Scientist: The binder covers helices, strands and connecting loops on its target, a Nevskiaceae NifU homolog involved in Fe-S cluster formation.

The target sequence is: MNETDNVYAYPQAVWMRFRDPRHAGVLEGHDVRRVYARTPAASAVIELSIAVGPPLRVRFRAHGCPYTIAVGEWLAETLEREGLADLDRWQAGSIRQALEIPEERTHCALMGEDLIRALESVVKSSHPSS

The starting 74-residue minibinder is: SKKKLKKFKKLVKELEEIMKKNPNVNNYTAAIEILKPMIKELDDEDVKEAKELVEEFKKKYNKEFEEEFKKEQQ

In silico complex, binder last:
Amino acid sequence: MNETDNVYAYPQAVWMRFRDPRHAGVLEGHDVRRVYARTPAASAVIELSIAVGPPLRVRFRAHGCPYTIAVGEWLAETLEREGLADLDRWQAGSIRQALEIPEERTHCALMGEDLIRALESVVKSSHPSS
Amino acid sequence: SKKKLKKFKKLVKELEEIMKKNPNVNNYTAAIEILKPMIKELDDEDVKEAKELVEEFKKKYNKEFEEEFKKEQQ
């Protein structure tokens, strides 16, 4: 069996995250912030819950195709690993490359970029303490 | 042969397990997207049964995660 392709023709980075989204969930509390992205038809949605910390924790809920779910998981793990500094480095192209998202599914990567931009606004509004 | 139908049924079971394990993601749309093309690979005699399985799946799992997200956006 070829480990690079599943029977469903999704990139492994997408399939693994769709099948086992380890950051799926919702965070609660006064210190939690939420950002959302959706397609124009509202057929796909990603919600990120961010507890700024310390420690920084990120969870997501999602509705959509396997790429949509994988974007949610990738963002949650990436934000927890890299933090909230320099969010402008994460763009739709970065997400497409990391998840091998095909051109016809670019809208899923754009949802990820929308989430990052929404998060930037929330972080700016909170006035960085350091 | 029934080999392809058996694999299709196994995929349905796997998708159900993924959905059960992950209640915070609504995998319904993803599951339908995965299942529909696989019907085209089945022998004609099995297509009706596979379509019935997809309809049963839809009836069982068709919940709109979208409505909850609309409330959170207010």

How are mutants compared?

Colleague: Structures and outcomes alike are computed rather than measured, with each effect reflecting how a model rates the interface. Each mutant is made from, and compared with, the best design so far, the template.

Scientist: Take N24->Y + V25->I + E41->F + Q73->F. In the binder's loop, N24 touches target A24, G25 and R61, and V25 touches target F60. Binder Q73 meets target Y36 and R38, while E41 has no steady partner.

Colleague: This mutant ranks better and becomes the template. Y24 adds target V26 and a backbone hydrogen bond to A62, I25 adds target P21, A24 and I69, and F73 adds target V45, E47 and R61. Larger side chains probably cover more surface, though no single mutation can be credited.

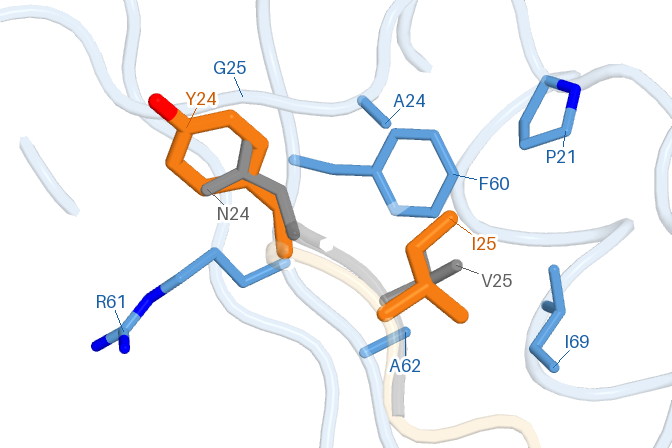
N24->Y + V25->I near target A24, F60 and A62, with old side chains gray, new ones orange and target residues blue. Only one of the repeated predictions is pictured each time, with dashes for its possible hydrogen bonds; the text goes by what most predictions agree on, which may be fewer bonds.

Scientist: What about K21->Y + E33->D + I34->W + Q74->I? K21 and E33 form salt bridges with target D20 and R105. I34 rests against target Y10, W15, F18 and P66, and Q74 grazes target R38.

Colleague: It ranks far worse, and the binder cannot be placed reliably. Tryptophan may overcrowd the aromatic patch, and aspartate may fall short of target R105.

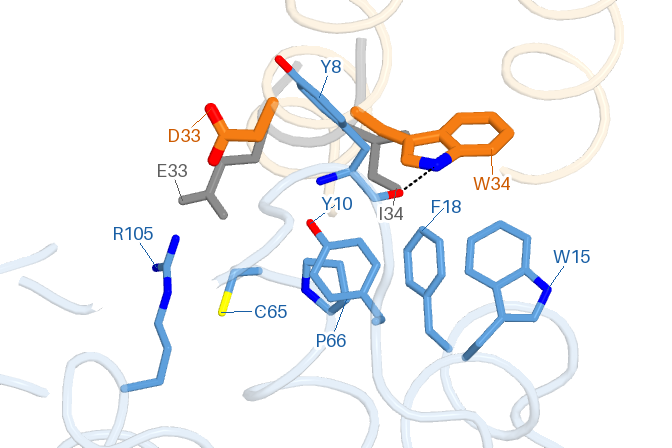
I34->W + E33->D near target Y10, W15, F18 and R105.

Scientist: And K10->I + I34->P + F41->W? Only I34 has steady contacts, on that aromatic patch.

Colleague: The calculation strongly disfavors it. P34 keeps target Y10 and W15 but loses F18 and P66, while W41 reaches target E3. Proline within the binder's second helix probably distorts it.

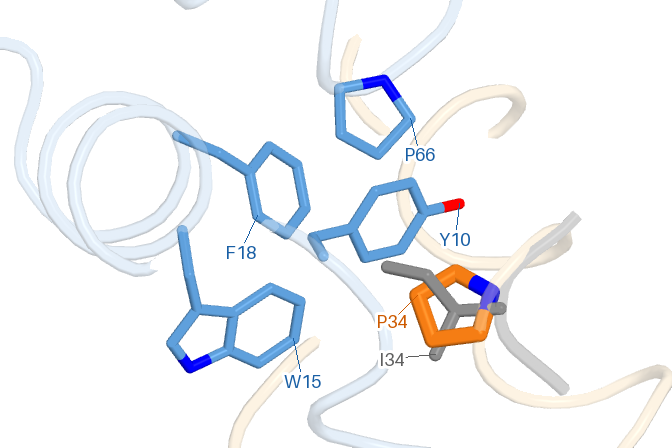
I34->P near target Y10, W15, F18 and P66.

Scientist: In E14->R + F73->M, E14 starts out paired with target R19, and F73 lies across target Y36, V45, E47 and R61.

Colleague: That is predicted to bind worse. R14 pairs with target D5 instead, and M73 retains only target Y36 and V45. Losing either the original salt bridge or the ring's coverage could explain it.

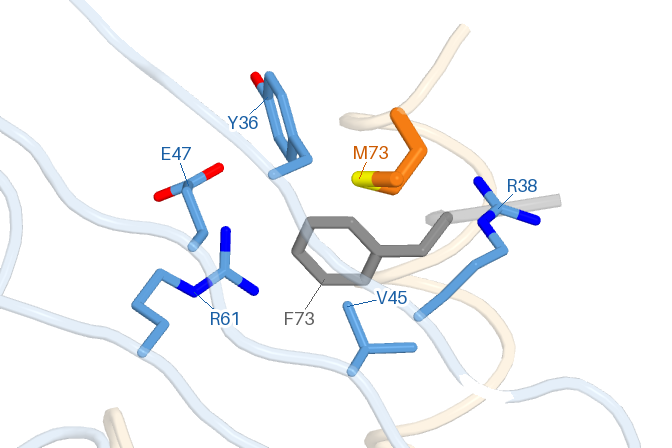
F73->M near target Y36, V45 and R61.

Scientist: How does E66->I + F69->D fare? Both old residues contact target H63, and F69 also meets target R61 and A62.

Colleague: It ranks about the same, so the template stays. I66 has no steady partner, while D69 hydrogen-bonds to target H63, perhaps offsetting the lost packing.

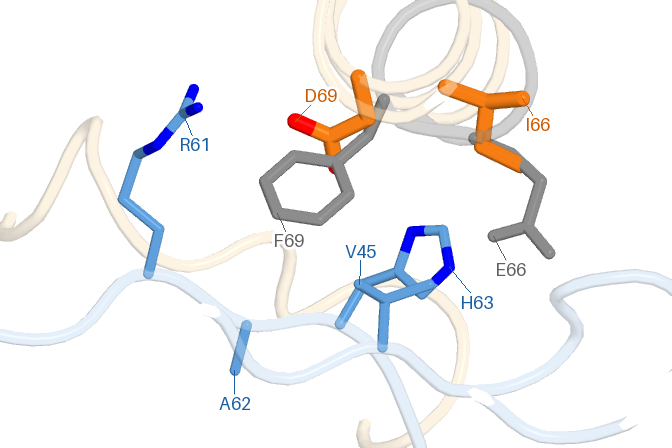
F69->D + E66->I near target R61, A62 and H63.

Scientist: Consider I18->W + Y24->N + E66->Q. I18 touches target F18 and R19, Y24 covers target A24 through V26 and R61, and E66 bonds to target H63.

Colleague: It ranks far lower. W18 keeps its partners, but N24 loses target V26 and Q66 loses target H63. Binder L15 and I34 also lose contacts on the aromatic patch, suggesting that tryptophan pushes the helices away.

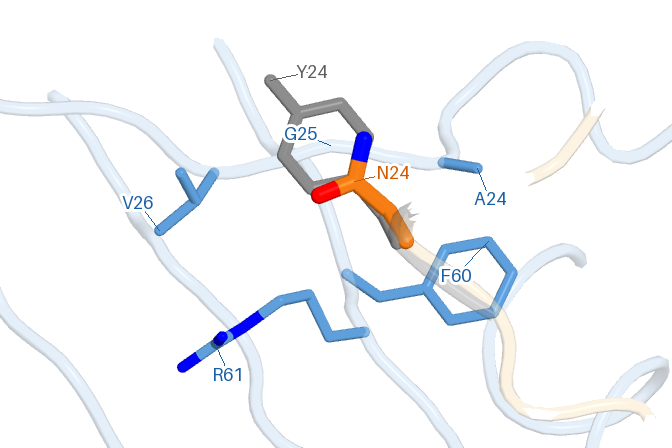
Y24->N near target A24, G25, V26 and R61.

Scientist: What of T29->P + P37->A? T29 touches target G64, and P37 has no steady partner.

Colleague: The pair is favored by the calculation and carried forward. P29 meets target H63 and G64, and A37 brushes target A9 and Y10. Proline generally suits a helix's beginning better than its middle, which may explain the gain.

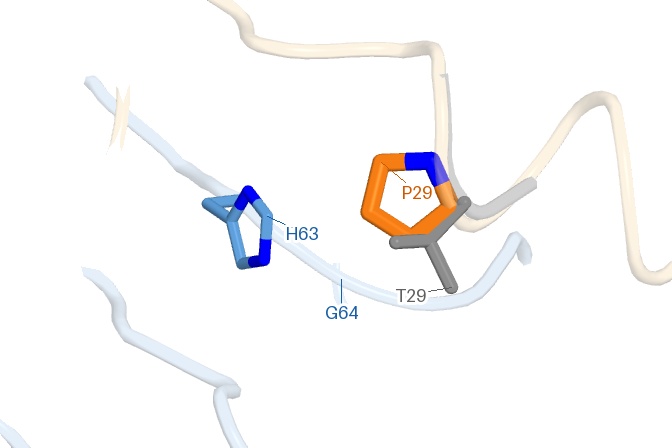
T29->P near target H63 and G64.

Scientist: And N27->A + I34->V? N27 touches target F18, and I34 spans the aromatic patch.

Colleague: This ranks higher and becomes the template. A27 lightly meets target F18 and I69, while V34 keeps only target Y10 and W15. These sparser contacts don't explain the improvement.

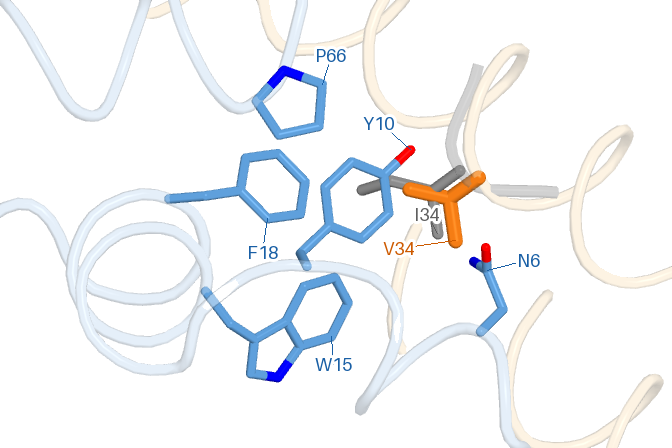
I34->V near target Y10, W15 and F18.

Scientist: With K36->E + M38->G + F69->Y, K36 starts without a steady partner, M38 grazes target V7, and F69 touches target A62 and H63.

Colleague: The ranking is essentially unchanged, and the template stays. E36 and G38 make no steady contact. Y69 meets target V45 and H63, apparently trading one contact for another.

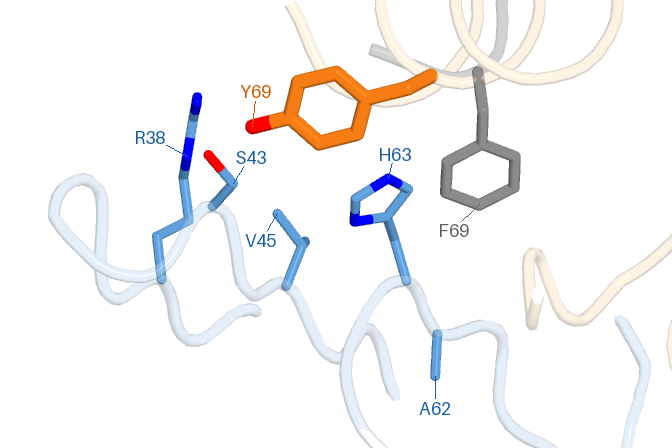
F69->Y near target V45, A62 and H63.

Scientist: What about M38->G + E68->I + F69->Y + E72->D? M38 and F69 start as before, E68 has no steady partner, and E72 pairs with target R61.

Colleague: It is predicted to bind better, and all four are kept. G38 brushes target Y8, I68 stays free, Y69 touches target H63, and D72 makes a backbone hydrogen bond with target R61. Binder F73 gains target A62 and H63, so the third helix may sit more snugly.

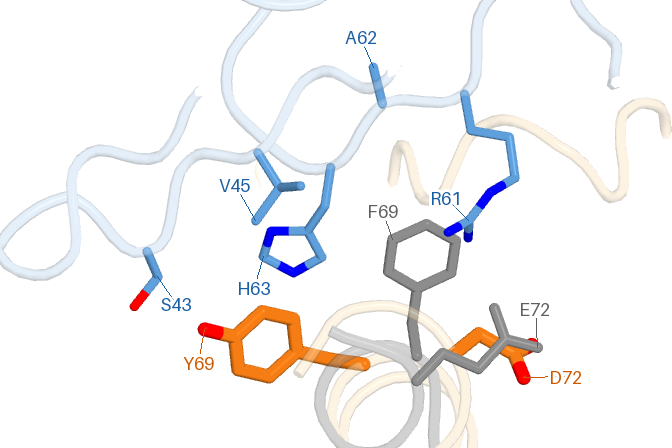
F69->Y + E72->D near target R61, A62 and H63.

Scientist: Take N22->S + I25->M + N26->S + E33->K. N22 grazes target P21 and A24, I25 touches target A24, F60 and I69, N26 bonds to the backbone of target A62, and E33 bonds to target Y10 and R105.

Colleague: It ranks far worse. The binder shifts, S22 and M25 lose contact, and the loop's backbone bonds to target A62 disappear. K33 touches target C65 instead. Repulsion from target R105 plausibly contributes, alongside the disturbed loop.

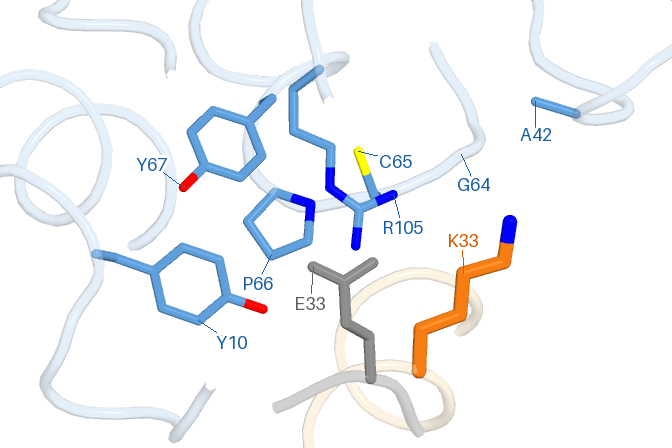
E33->K near target Y10, C65 and R105.

Scientist: And Y24->N + F73->Q? Y24 covers target A24 through V26 and R61 and bonds to A62, while F73 covers target V45 and R61 through H63.

Colleague: The calculation disfavors it. N24 keeps only target G25, and Q73 just reaches target R38. This suggests that at least one of the rings supplies useful packing.

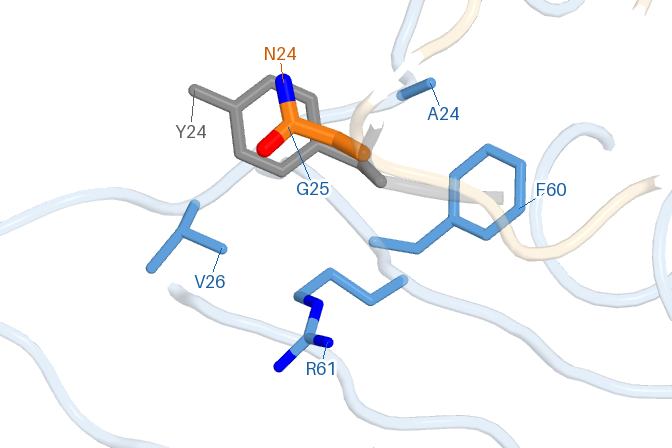
Y24->N near target A24, G25, V26 and R61.

Scientist: How about E14->M + I18->W + A30->V? E14 pairs with target R19, and I18 touches target F18 and R19. A30 sits against target F18, C65 and P66, its backbone bonded to G64.

Colleague: It ranks far lower, with no dependable placement. Valine may not fit where the backbones approach so closely, though the bulky tryptophan or the missing charge could also matter.

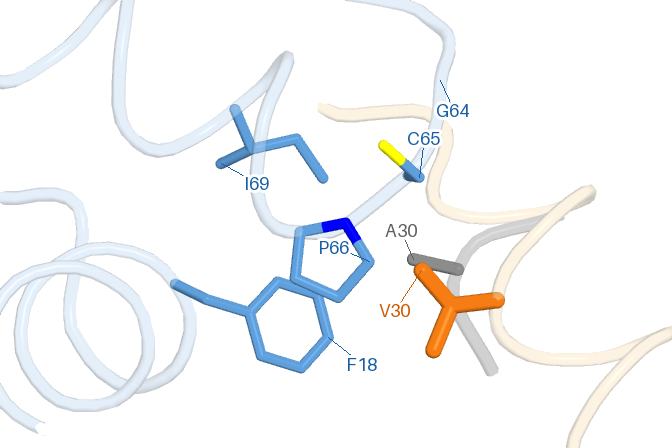
A30->V near target F18, G64, C65 and P66.

Scientist: Consider P29->S + E33->H + V34->I + F73->Q. The old residues meet, respectively, target H63 and G64, Y10 and R105, Y10 and W15, and the strands around R61.

Colleague: It is predicted to bind far worse. S29 and Q73 keep only glancing contacts, while I34 regains target F18 and P66. H33 hydrogen-bonds to both old partners without the salt bridge. Lost charge pairing and thinner packing at 29 and 73 are likely causes.

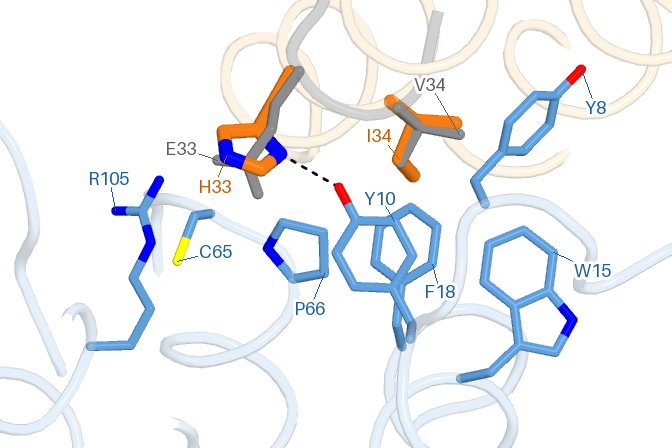
V34->I + E33->H near target Y10, W15, F18 and R105.

Scientist: What of F8->Y + I25->V + P29->D + A30->V? F8 grazes target Y8, I25 touches target A24, F60 and I69, and P29 and A30 lie along target H63 through P66.

Colleague: It is strongly disfavored by the calculation, and no reliable complex emerges. Both mutants carrying V30 behave this way, hinting at crowding without isolating it.

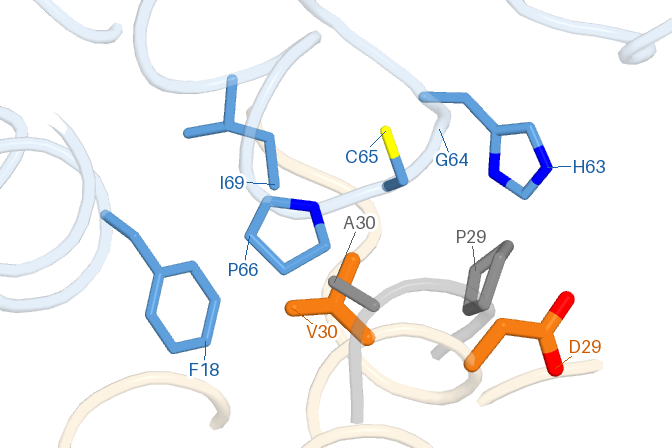
A30->V + P29->D near target H63, G64, C65 and P66.

Scientist: And L5->M + K7->R + K71->R? Only K7 reaches the target, lightly, at V7 and Y8.

Colleague: This ranks better and becomes the template. R7 lies against target E3, while M5 and R71 stay free. Binder I25 gains target R61, and binder F41 gains target A9. Arginine may suit the target's acidic N-terminus, but its share is uncertain.

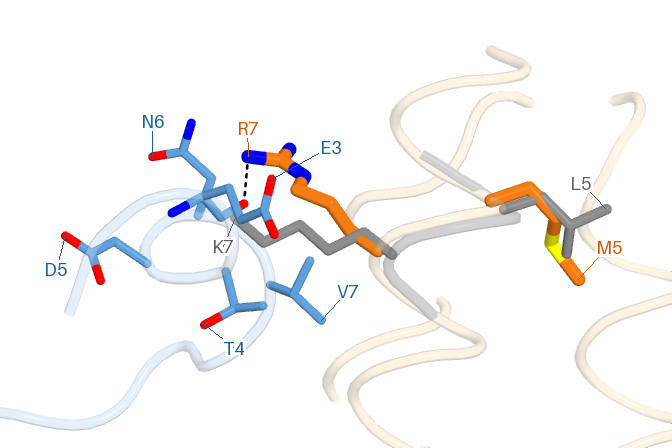
K7->R + L5->M near target E3, D5 and V7.

Scientist: How does I18->F + Y24->L + A30->W + F73->I fare? The old residues meet, respectively, target F18 and R19, the loop around G25, F18 and G64 through P66, and the strands around R61.

Colleague: It ranks far worse. The binder shifts, and although F18 and L24 keep most partners, I73 loses contact. W30 reaches target T4, Y10 and W15 but loses its backbone bond to G64, probably being too large for alanine's niche.

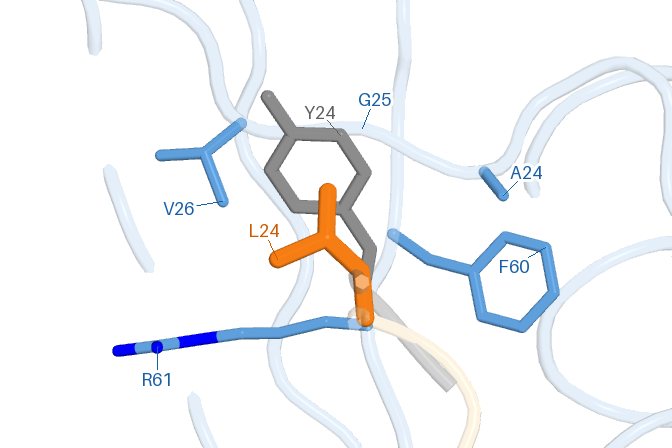
Y24->L near target G25, V26 and R61.

Scientist: Which design is best overall?

Colleague: The template that gains L5->M + K7->R + K71->R. It ranks far better than the start, with a confidently predicted interface.

Its sequence is: SKKKMKRFKKLVKELEEIMKKNPYINAYPAAIEVLKAGIKFLDDEDVKEAKELVEEFKKKYNKEFEEIYKRDFQ

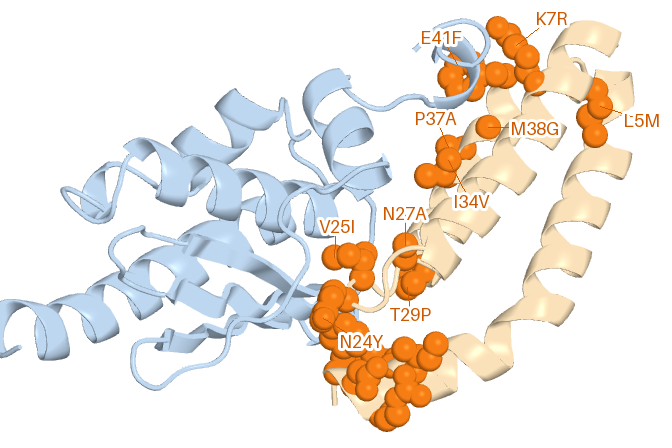
The final complex, with the target pale blue, the binder pale orange and side chains differing from the start as orange spheres.

Scientist: So what does this target want from a binder?

Colleague: The predictions favor close backbone pairing, from binder positions 24 and 26 to target A62 and from 30 to target G64. Around that, they favor binder rings at 24 and 73, isoleucine at 25, proline at 29, small alanine at 30, and modest hydrophobic side chains at 18 and 34 against the aromatic patch. Glutamates at 14 and 33 complement target R19 and R105.

Because the mutations come in groups, each preference is an inference. Still, the predictions argue against larger residues at binder positions 18 and 30, tryptophan or proline at 34, and giving up either those rings or those glutamates.